# Nanobody design against Tail protein X from Cyanophyceae

Target sequence: MEFTAYQTLQGQRWDAIAQAVYGSPYAYEGIIFANPQYRHLLQLPGGVVLRIPVVAQTEPTIPKELLPPWKR

Starting nanobody (numbered sequentially, not by an antibody scheme): QVQLQESGGGLVQAGGSLRLSCATSTHLSNITAIAWFRQAPGKEREFVAVLFLKYNAGDYANSVKNRFTISRDNAKNTVYLQMNSLKPEDTAVYYCAAELRSVVSYDANKWDNWGQGTQVTVSS

Backbone model:
Amino acid sequence: MEFTAYQTLQGQRWDAIAQAVYGSPYAYEGIIFANPQYRHLLQLPGGVVLRIPVVAQTEPTIPKELLPPWKR
Amino acid sequence: QVQLQESGGGLVQAGGSLRLSCATSTHLSNITAIAWFRQAPGKEREFVAVLFLKYNAGDYANSVKNRFTISRDNAKNTVYLQMNSLKPEDTAVYYCAAELRSVVSYDANKWDNWGQGTQVTVSS
């Protein structure tokens, strides 16, 4: 599996990180899994260099209840 | 767009040291990361070291860990690669590259801002 790197800003939450690296605030589970030493944190300190899995370019996975009615 | 200029290369005997410099055309605070890559004859460019500038964190290829150190001087808009305990296999053209986006790749093909390179030759 290929990884890129992302240096956190002080106080970032996992969804903000996923937004910054994948363009989707929901895609953070893979990031947590690649960085298990931080999995218990709600907010990360600034300056942490995270391993960011390289994922294939696809539409973000969104829970059906969050999609517009015509996409459900 | 960032202009980059490497300097400090040369001929050195095995076990010796060199310090490479990467001068940038803009303040280092405008840059997410500066990395060093190297290219030996007949090979592709390979990752050597990267400095994440906002919080000053470094990372290194396994082949150079504990021998090379990346650092910076904000006043001079310059990033350095201190190369100690040099080996003949370190012989290559060394390039610095700049990343302005938030995600940083270890793949040379993903970088768009490059210097022109400086030759390092380590004799046995």

All structures and substitution effects described here were inferred by computation rather than measured.

## Step 1

The short version for p.Lys54Leu with p.Tyr55Trp in the binder's CDR2: likely far worse binding than the starting design, which remained the incumbent. Lys54 had rested against target Leu9. Tyr55 had touched target Gln7, Leu9, Gly46 and Gly47 and hydrogen-bonded to Gln7 and Gln10. The larger indole may have fitted poorly, but the variant had no reliable pose to inspect.

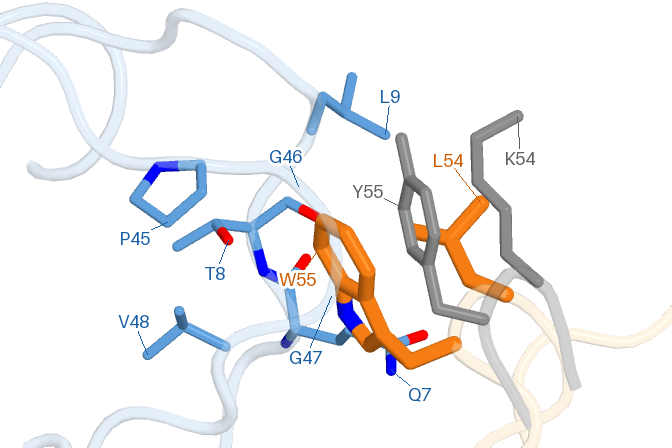
p.Lys54Leu and p.Tyr55Trp overlaid on the earlier pose near target Gln7 and Leu9, with old side chains gray, new ones orange and target residues blue. These views use one predicted model apiece and draw its polar contacts as dashes; a bond that most other predictions lack is treated as absent in the text.

## Step 2

According to the prediction, the p.Tyr55Asp, p.Ser102Thr and p.Tyr106Arg variant bound far worse than the incumbent. In CDR3, Ser102 had lain against target Tyr6, and Tyr106 against target Ala5. Replacing two aromatic rings with charged groups plausibly cost nonpolar contact, although the placement was too uncertain to tell.

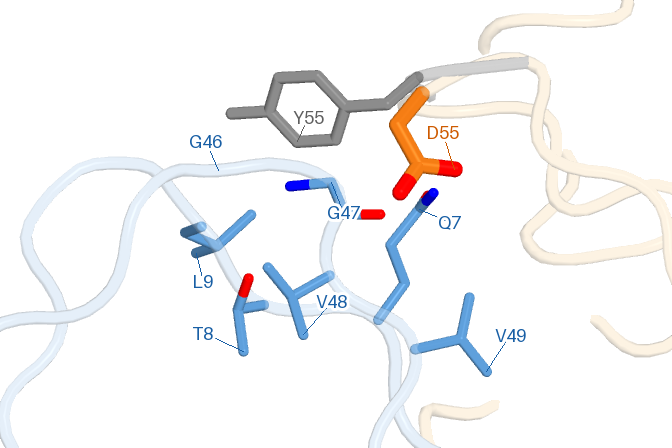
p.Tyr55Asp overlaid on the earlier pose near target Gln7 and Leu9.

## Step 3

For the binder carrying p.Tyr55His, p.Ser102Arg and p.Val103Ile, predicted association was disfavored relative to the incumbent. Val103 had contacted target Thr4 and Val21. Two larger CDR3 side chains might have crowded the target, but no dependable pose emerged to separate that from the change at 55.

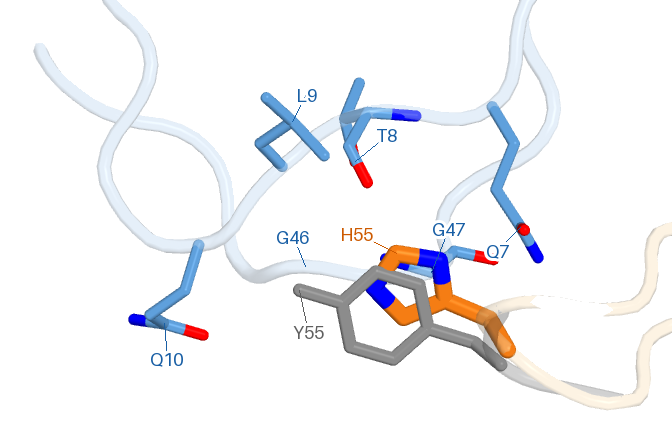
p.Tyr55His overlaid on the earlier pose near target Gln7, Leu9 and Gln10.

## Step 4

Predicted affinity for the p.Tyr55Leu and p.Ser102Thr variant fell steeply. Leucine lacked the tyrosine's flat ring and hydroxyl, while threonine added a branch where serine had met target Tyr6. Either could have mattered, and the complex was left unresolved.

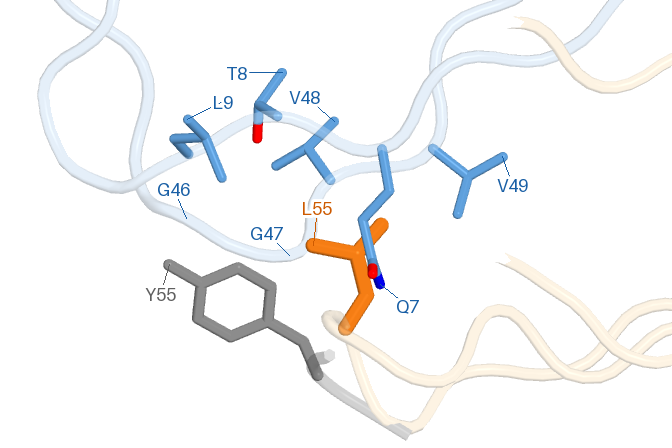
p.Tyr55Leu overlaid on the earlier pose near target Gln7 and Leu9.

## Step 5

The p.Tyr55Phe and p.Val104Asp mutant was classified by the prediction as strongly affinity-reducing, with no trustworthy pose. Phenylalanine removed the hydroxyl that probably bonded to the backbone of target Gln10. Val104 had paired backbone to backbone with Ala5 in a target strand, and aspartate, a poor strand former, may have disturbed that pairing.

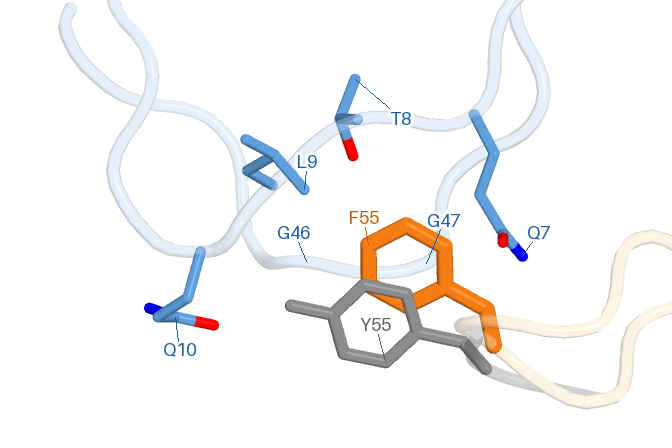
p.Tyr55Phe overlaid on the earlier pose near target Gln7, Leu9 and Gln10.

## Step 6

In the p.Ser102Asn and p.Tyr106Asp variant, the modelled interaction was greatly weakened and the binder's placement became uncertain. The starting design therefore stayed the incumbent. A carboxylate seemed a poor substitute for the ring covering target Ala5, though the asparagine near target Tyr6 was not tested alone.

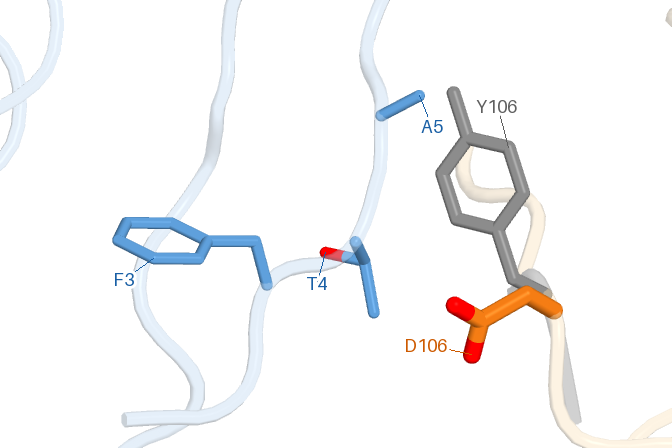
p.Tyr106Asp overlaid on the earlier pose near target Phe3, Thr4 and Ala5.

## Step 7

The short version for p.Asn56Gly, p.Ala57Gly and p.Val103Thr: likely better binding, and all three were carried forward. Asn56 had only grazed target Gln7, whereas Gly56 made a backbone hydrogen bond to it. Gly57 gave up alanine's faint contacts. Thr103 kept target Val21 and exchanged Thr4 for Tyr6.

Elsewhere, binder Phe52 reached target Tyr6, and Ser102 bonded to the backbone of target Ala20. Glycine's flexibility may have let CDR2 present its backbone to Gln7, but the credit belonged to the set.

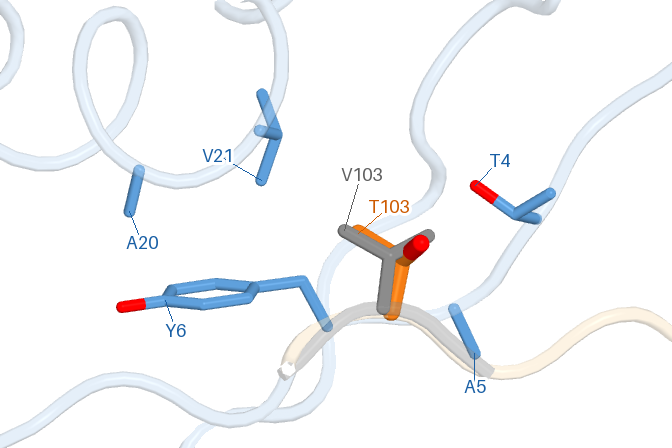
p.Val103Thr with target Thr4, Tyr6 and Val21.

## Step 8

According to the prediction, the p.Tyr55Gly and p.Ser102Asn variant bound far better, and it became the incumbent. Both positions lost contacts: Gly55 merely brushed target Gln7, and Asn102 had no stable partner.

The pose shifted, however. Binder Lys54 and Gly57 gained backbone hydrogen bonds to target Gln7, and Asp59 settled against target Val49. Lys54 left target Leu9, and Thr103 left Tyr6 and Val21. The tyrosine may have supported the old pose while obstructing a better one, which a run of glycines could reach. Asn102's share remained unknown.

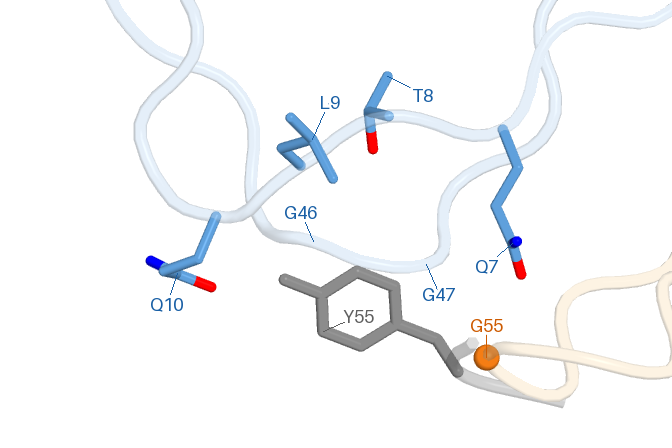
p.Tyr55Gly with target Gln7, Leu9 and Gln10.

## Step 9

For the binder carrying p.Gly55Tyr and p.Tyr106Thr, predicted association was heavily disfavored, and no convincing pose was found. In the incumbent, Tyr106 paired its backbone with target Phe3 and lay across Phe3, Thr4, Ala5 and Arg51. Threonine was probably too short to cover that surface, and restoring the ring at 55 may have opposed the shifted pose.

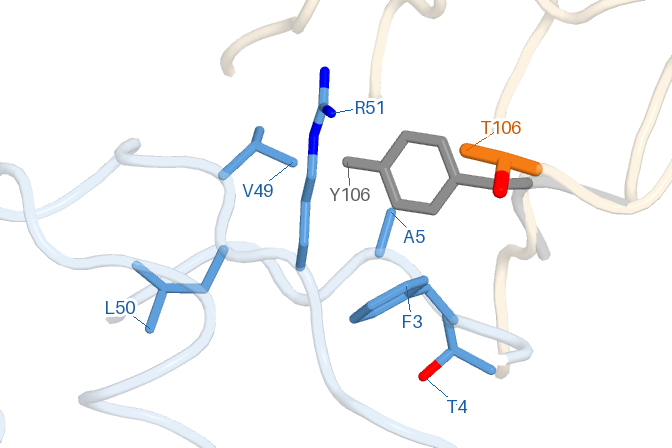
p.Tyr106Thr overlaid on the earlier pose near target Phe3, Ala5 and Arg51.

## Step 10

Predicted affinity for the p.Gly57Ala and p.Tyr106Thr variant dropped sharply, again without a settled pose. Alanine had been tolerated at 57 in the starting design, but this backbone now bonded to target Gln7, perhaps leaving no room for a methyl. Losing the ring at 106 was an equally plausible cause.

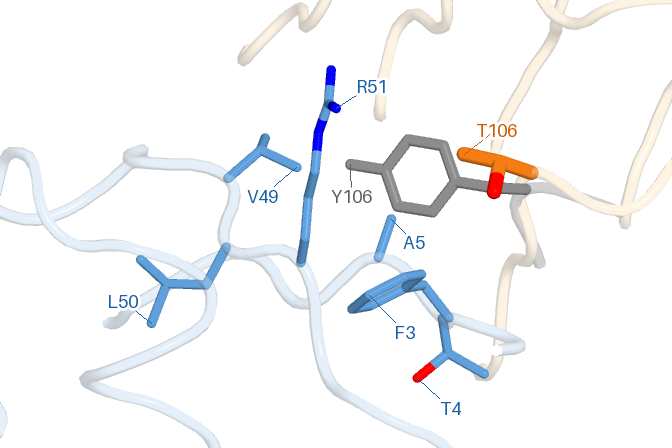
p.Tyr106Thr overlaid on the earlier pose beside target Phe3, Thr4 and Ala5.

## Step 11

The p.Lys54Glu and p.Gly58Ile mutant was computed to be affinity-enhancing and became the incumbent. Glu54 lost the backbone bond that lysine had made to target Gln7, and binder Phe52 lost target Tyr6. Ile58 lightly touched target Gly47 and Val49, where glycine had skimmed only Val49. Isoleucine may have suited that nonpolar patch or steadied the strand, but the contacts did not explain the gain.

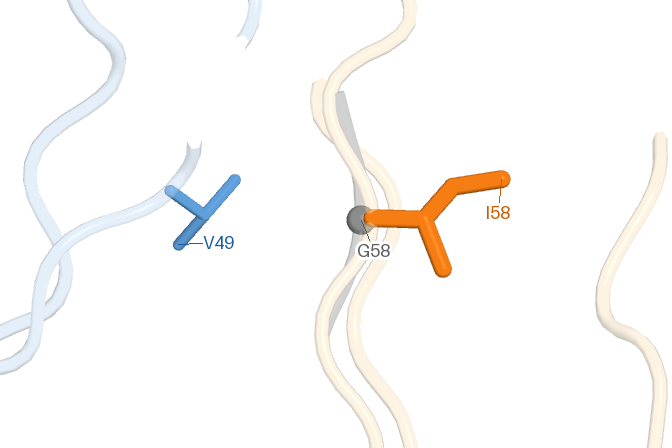
p.Gly58Ile with target Val49.

## Step 12

In the p.Gly57Leu and p.Asp107Tyr variant, the predicted interaction was much weaker. Asp107 had sat against target Glu2, so tyrosine removed a pairing of like charges. Any benefit may have been outweighed by leucine's bulk where Gly57 had bonded to target Gln7. With no reliable pose, the two effects could not be separated.

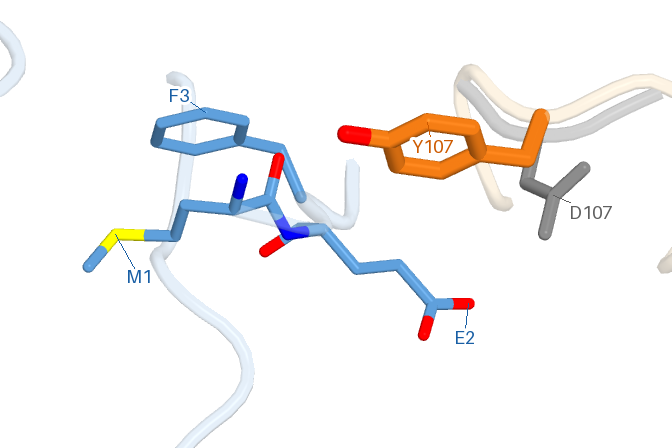
p.Asp107Tyr overlaid on the earlier pose near target Met1, Glu2 and Phe3.

## Step 13

The short version for p.Phe52Gly with p.Gly57Phe: likely far worse binding, with the complex poorly defined. Phe52 had covered target Ala5, Gln7 and Val49, and glycine left nothing to fill that space. A ring at 57 evidently did not compensate, and it may have hindered the backbone's approach to Gln7.

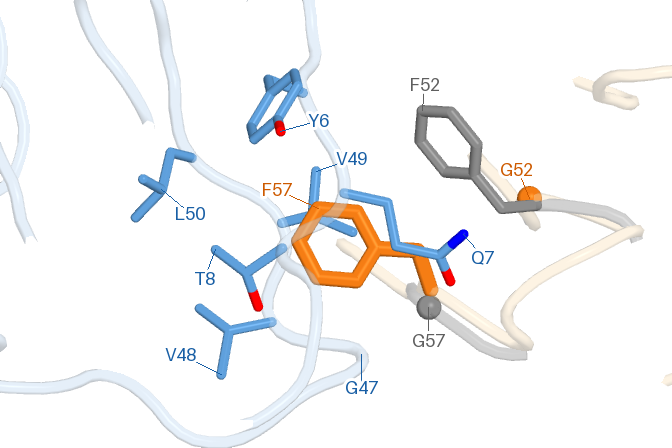
p.Phe52Gly and p.Gly57Phe overlaid on the earlier pose near target Gln7 and Val49.

## Step 14

According to the prediction, the p.Thr32Tyr, p.Gly57Ala and p.Tyr106Asp variant bound far worse than the incumbent. Thr32, in CDR1, had made no lasting target contact. The likelier causes were the methyl added near target Gln7 and the ring removed from target Phe3, Thr4, Ala5 and Arg51, though no firm pose confirmed either.

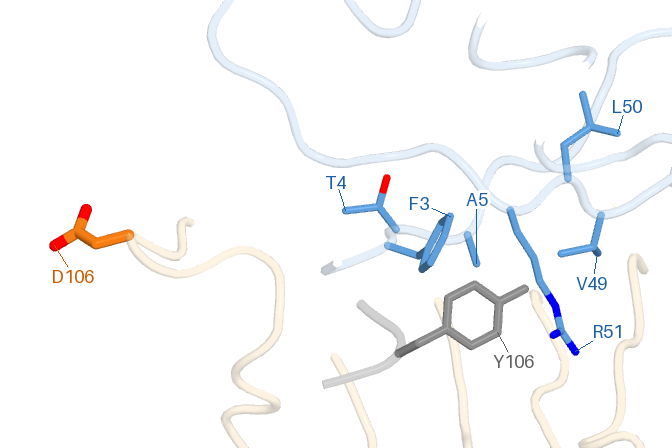
p.Tyr106Asp overlaid on the earlier pose near target Phe3, Ala5 and Arg51.

## Step 15

For the binder carrying p.Gly55Phe, p.Thr103Ile and p.Lys110Asp, modelled association was strongly disfavored. Phe55 lay against target Gln7 and Leu9, making more contact than glycine had. However, Ile103 only grazed target Thr4, which threonine had pressed against, and Asp110 lost lysine's salt bridge to target Glu2. A second acidic residue in place of Glu2's positive partner plausibly contributed.

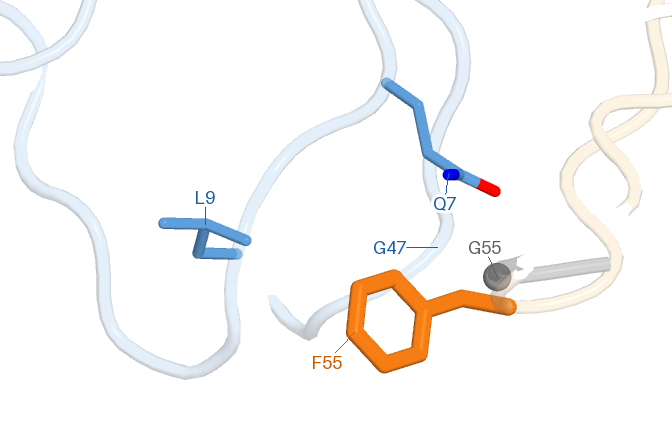
p.Gly55Phe with target Gln7, Leu9 and Gly47.

## Step 16

Predicted affinity for the p.Gly55Leu and p.Tyr106Val variant went far down, and its placement was unreliable. Leucine added bulk where glycine had skimmed target Gln7 and Gly47. Valine, although hydrophobic and strand-friendly, probably could not span target Phe3 to Arg51 as tyrosine had.

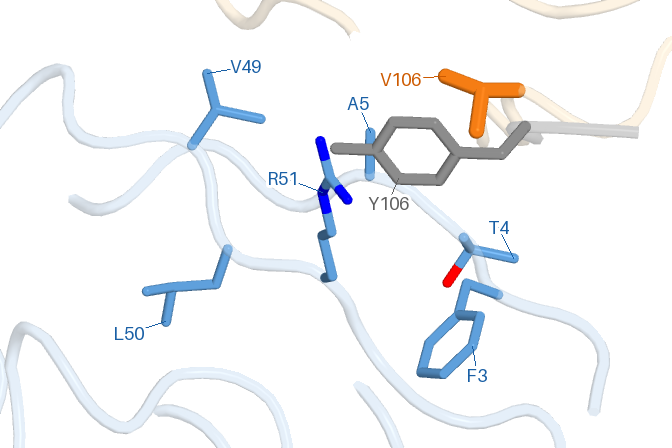
p.Tyr106Val overlaid on the earlier pose near target Phe3, Ala5 and Arg51.

## Step 17

The p.Gly56Asp and p.Tyr106Phe mutant was predicted to be strongly affinity-reducing. Phe106 kept the backbone bond to target Phe3 and all of tyrosine's packing partners, while Asp56 lost glycine's backbone bond to target Gln7. This pointed toward position 56, although a role for the missing hydroxyl at 106 was not excluded.

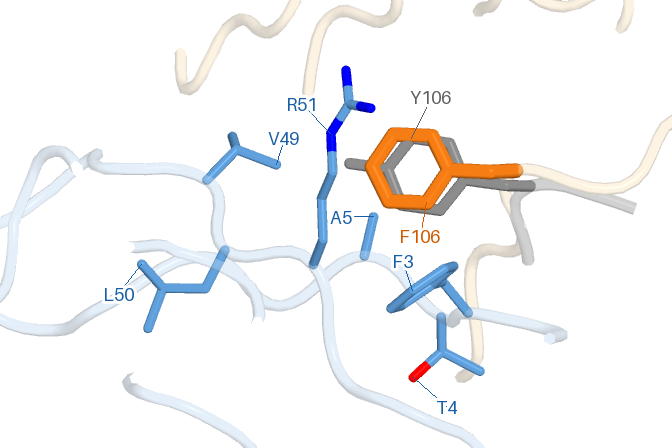
p.Tyr106Phe with target Phe3, Thr4, Ala5 and Arg51.

## Step 18

In the p.Ile34Val, p.Gly55Phe and p.Ile58Gly variant, the computed interaction was greatly weakened. Position 34, in CDR1, had no steady contact before or after. Phe55 again lay against target Gln7 and Leu9, and Gly58 kept only a faint touch on target Val49. The contacts gave no clear cause, but extra packing at 55 again failed to accompany a gain.

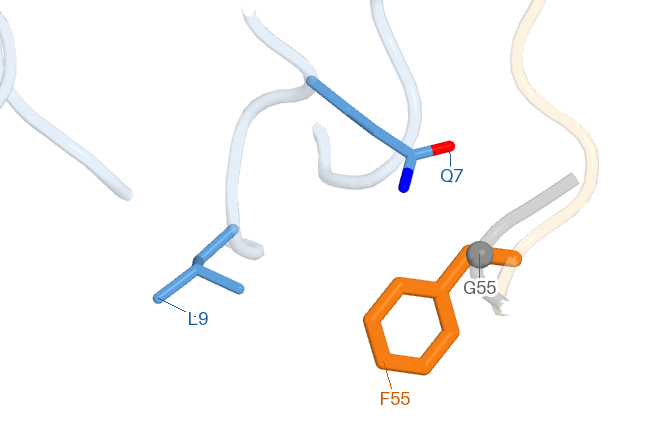
p.Gly55Phe with target Gln7 and Leu9.

## The resulting design

The best design came from step 11 and was predicted to bind far better than the start, with a confidently modelled interface. It carried p.Lys54Glu, p.Tyr55Gly, p.Asn56Gly, p.Ala57Gly, p.Gly58Ile, p.Ser102Asn and p.Val103Thr.

Final sequence: QVQLQESGGGLVQAGGSLRLSCATSTHLSNITAIAWFRQAPGKEREFVAVLFLEGGGIDYANSVKNRFTISRDNAKNTVYLQMNSLKPEDTAVYYCAAELRNTVSYDANKWDNWGQGTQVTVSS

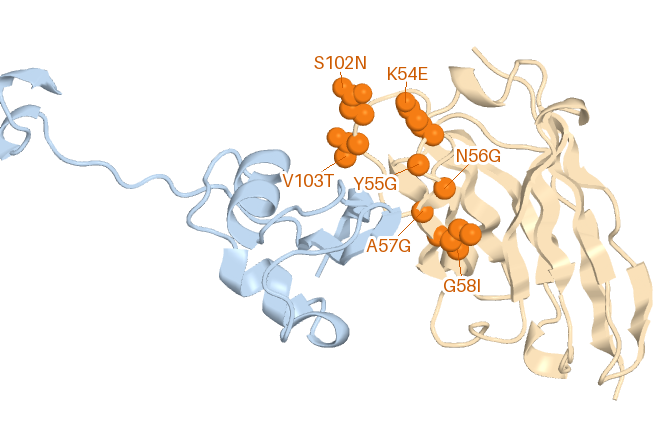
The whole final complex, with the target pale blue, the binder pale orange and side chains that differ from the start as orange spheres.

## What the target wants from a binder

The predictions favored backbone hydrogen bonding along the target's exposed strands. Binder Tyr106 paired with target Phe3 and Val104 with Ala5, while Gly56 and Gly57 bonded to Gln7 and framework Tyr60 to Arg51. Glycines at 55 to 57 appeared to permit this close approach.

Among side chains, the predictions favored aromatic rings at 52, over target Ala5, Gln7 and Val49, and at 106, over target Phe3 to Ala5 and Arg51. The best design also placed Thr103 against target Thr4 and matched charges at both edges: acidic Asp59 with target Arg51, and basic Lys110 with target Glu2.

Because substitutions always came in combinations, individual preferences remained inferences. With that limit, the predictions argued against side chains at 55 to 57 in the shifted pose, against removing the rings at 52 or 106, and against aspartate at 104 or 110.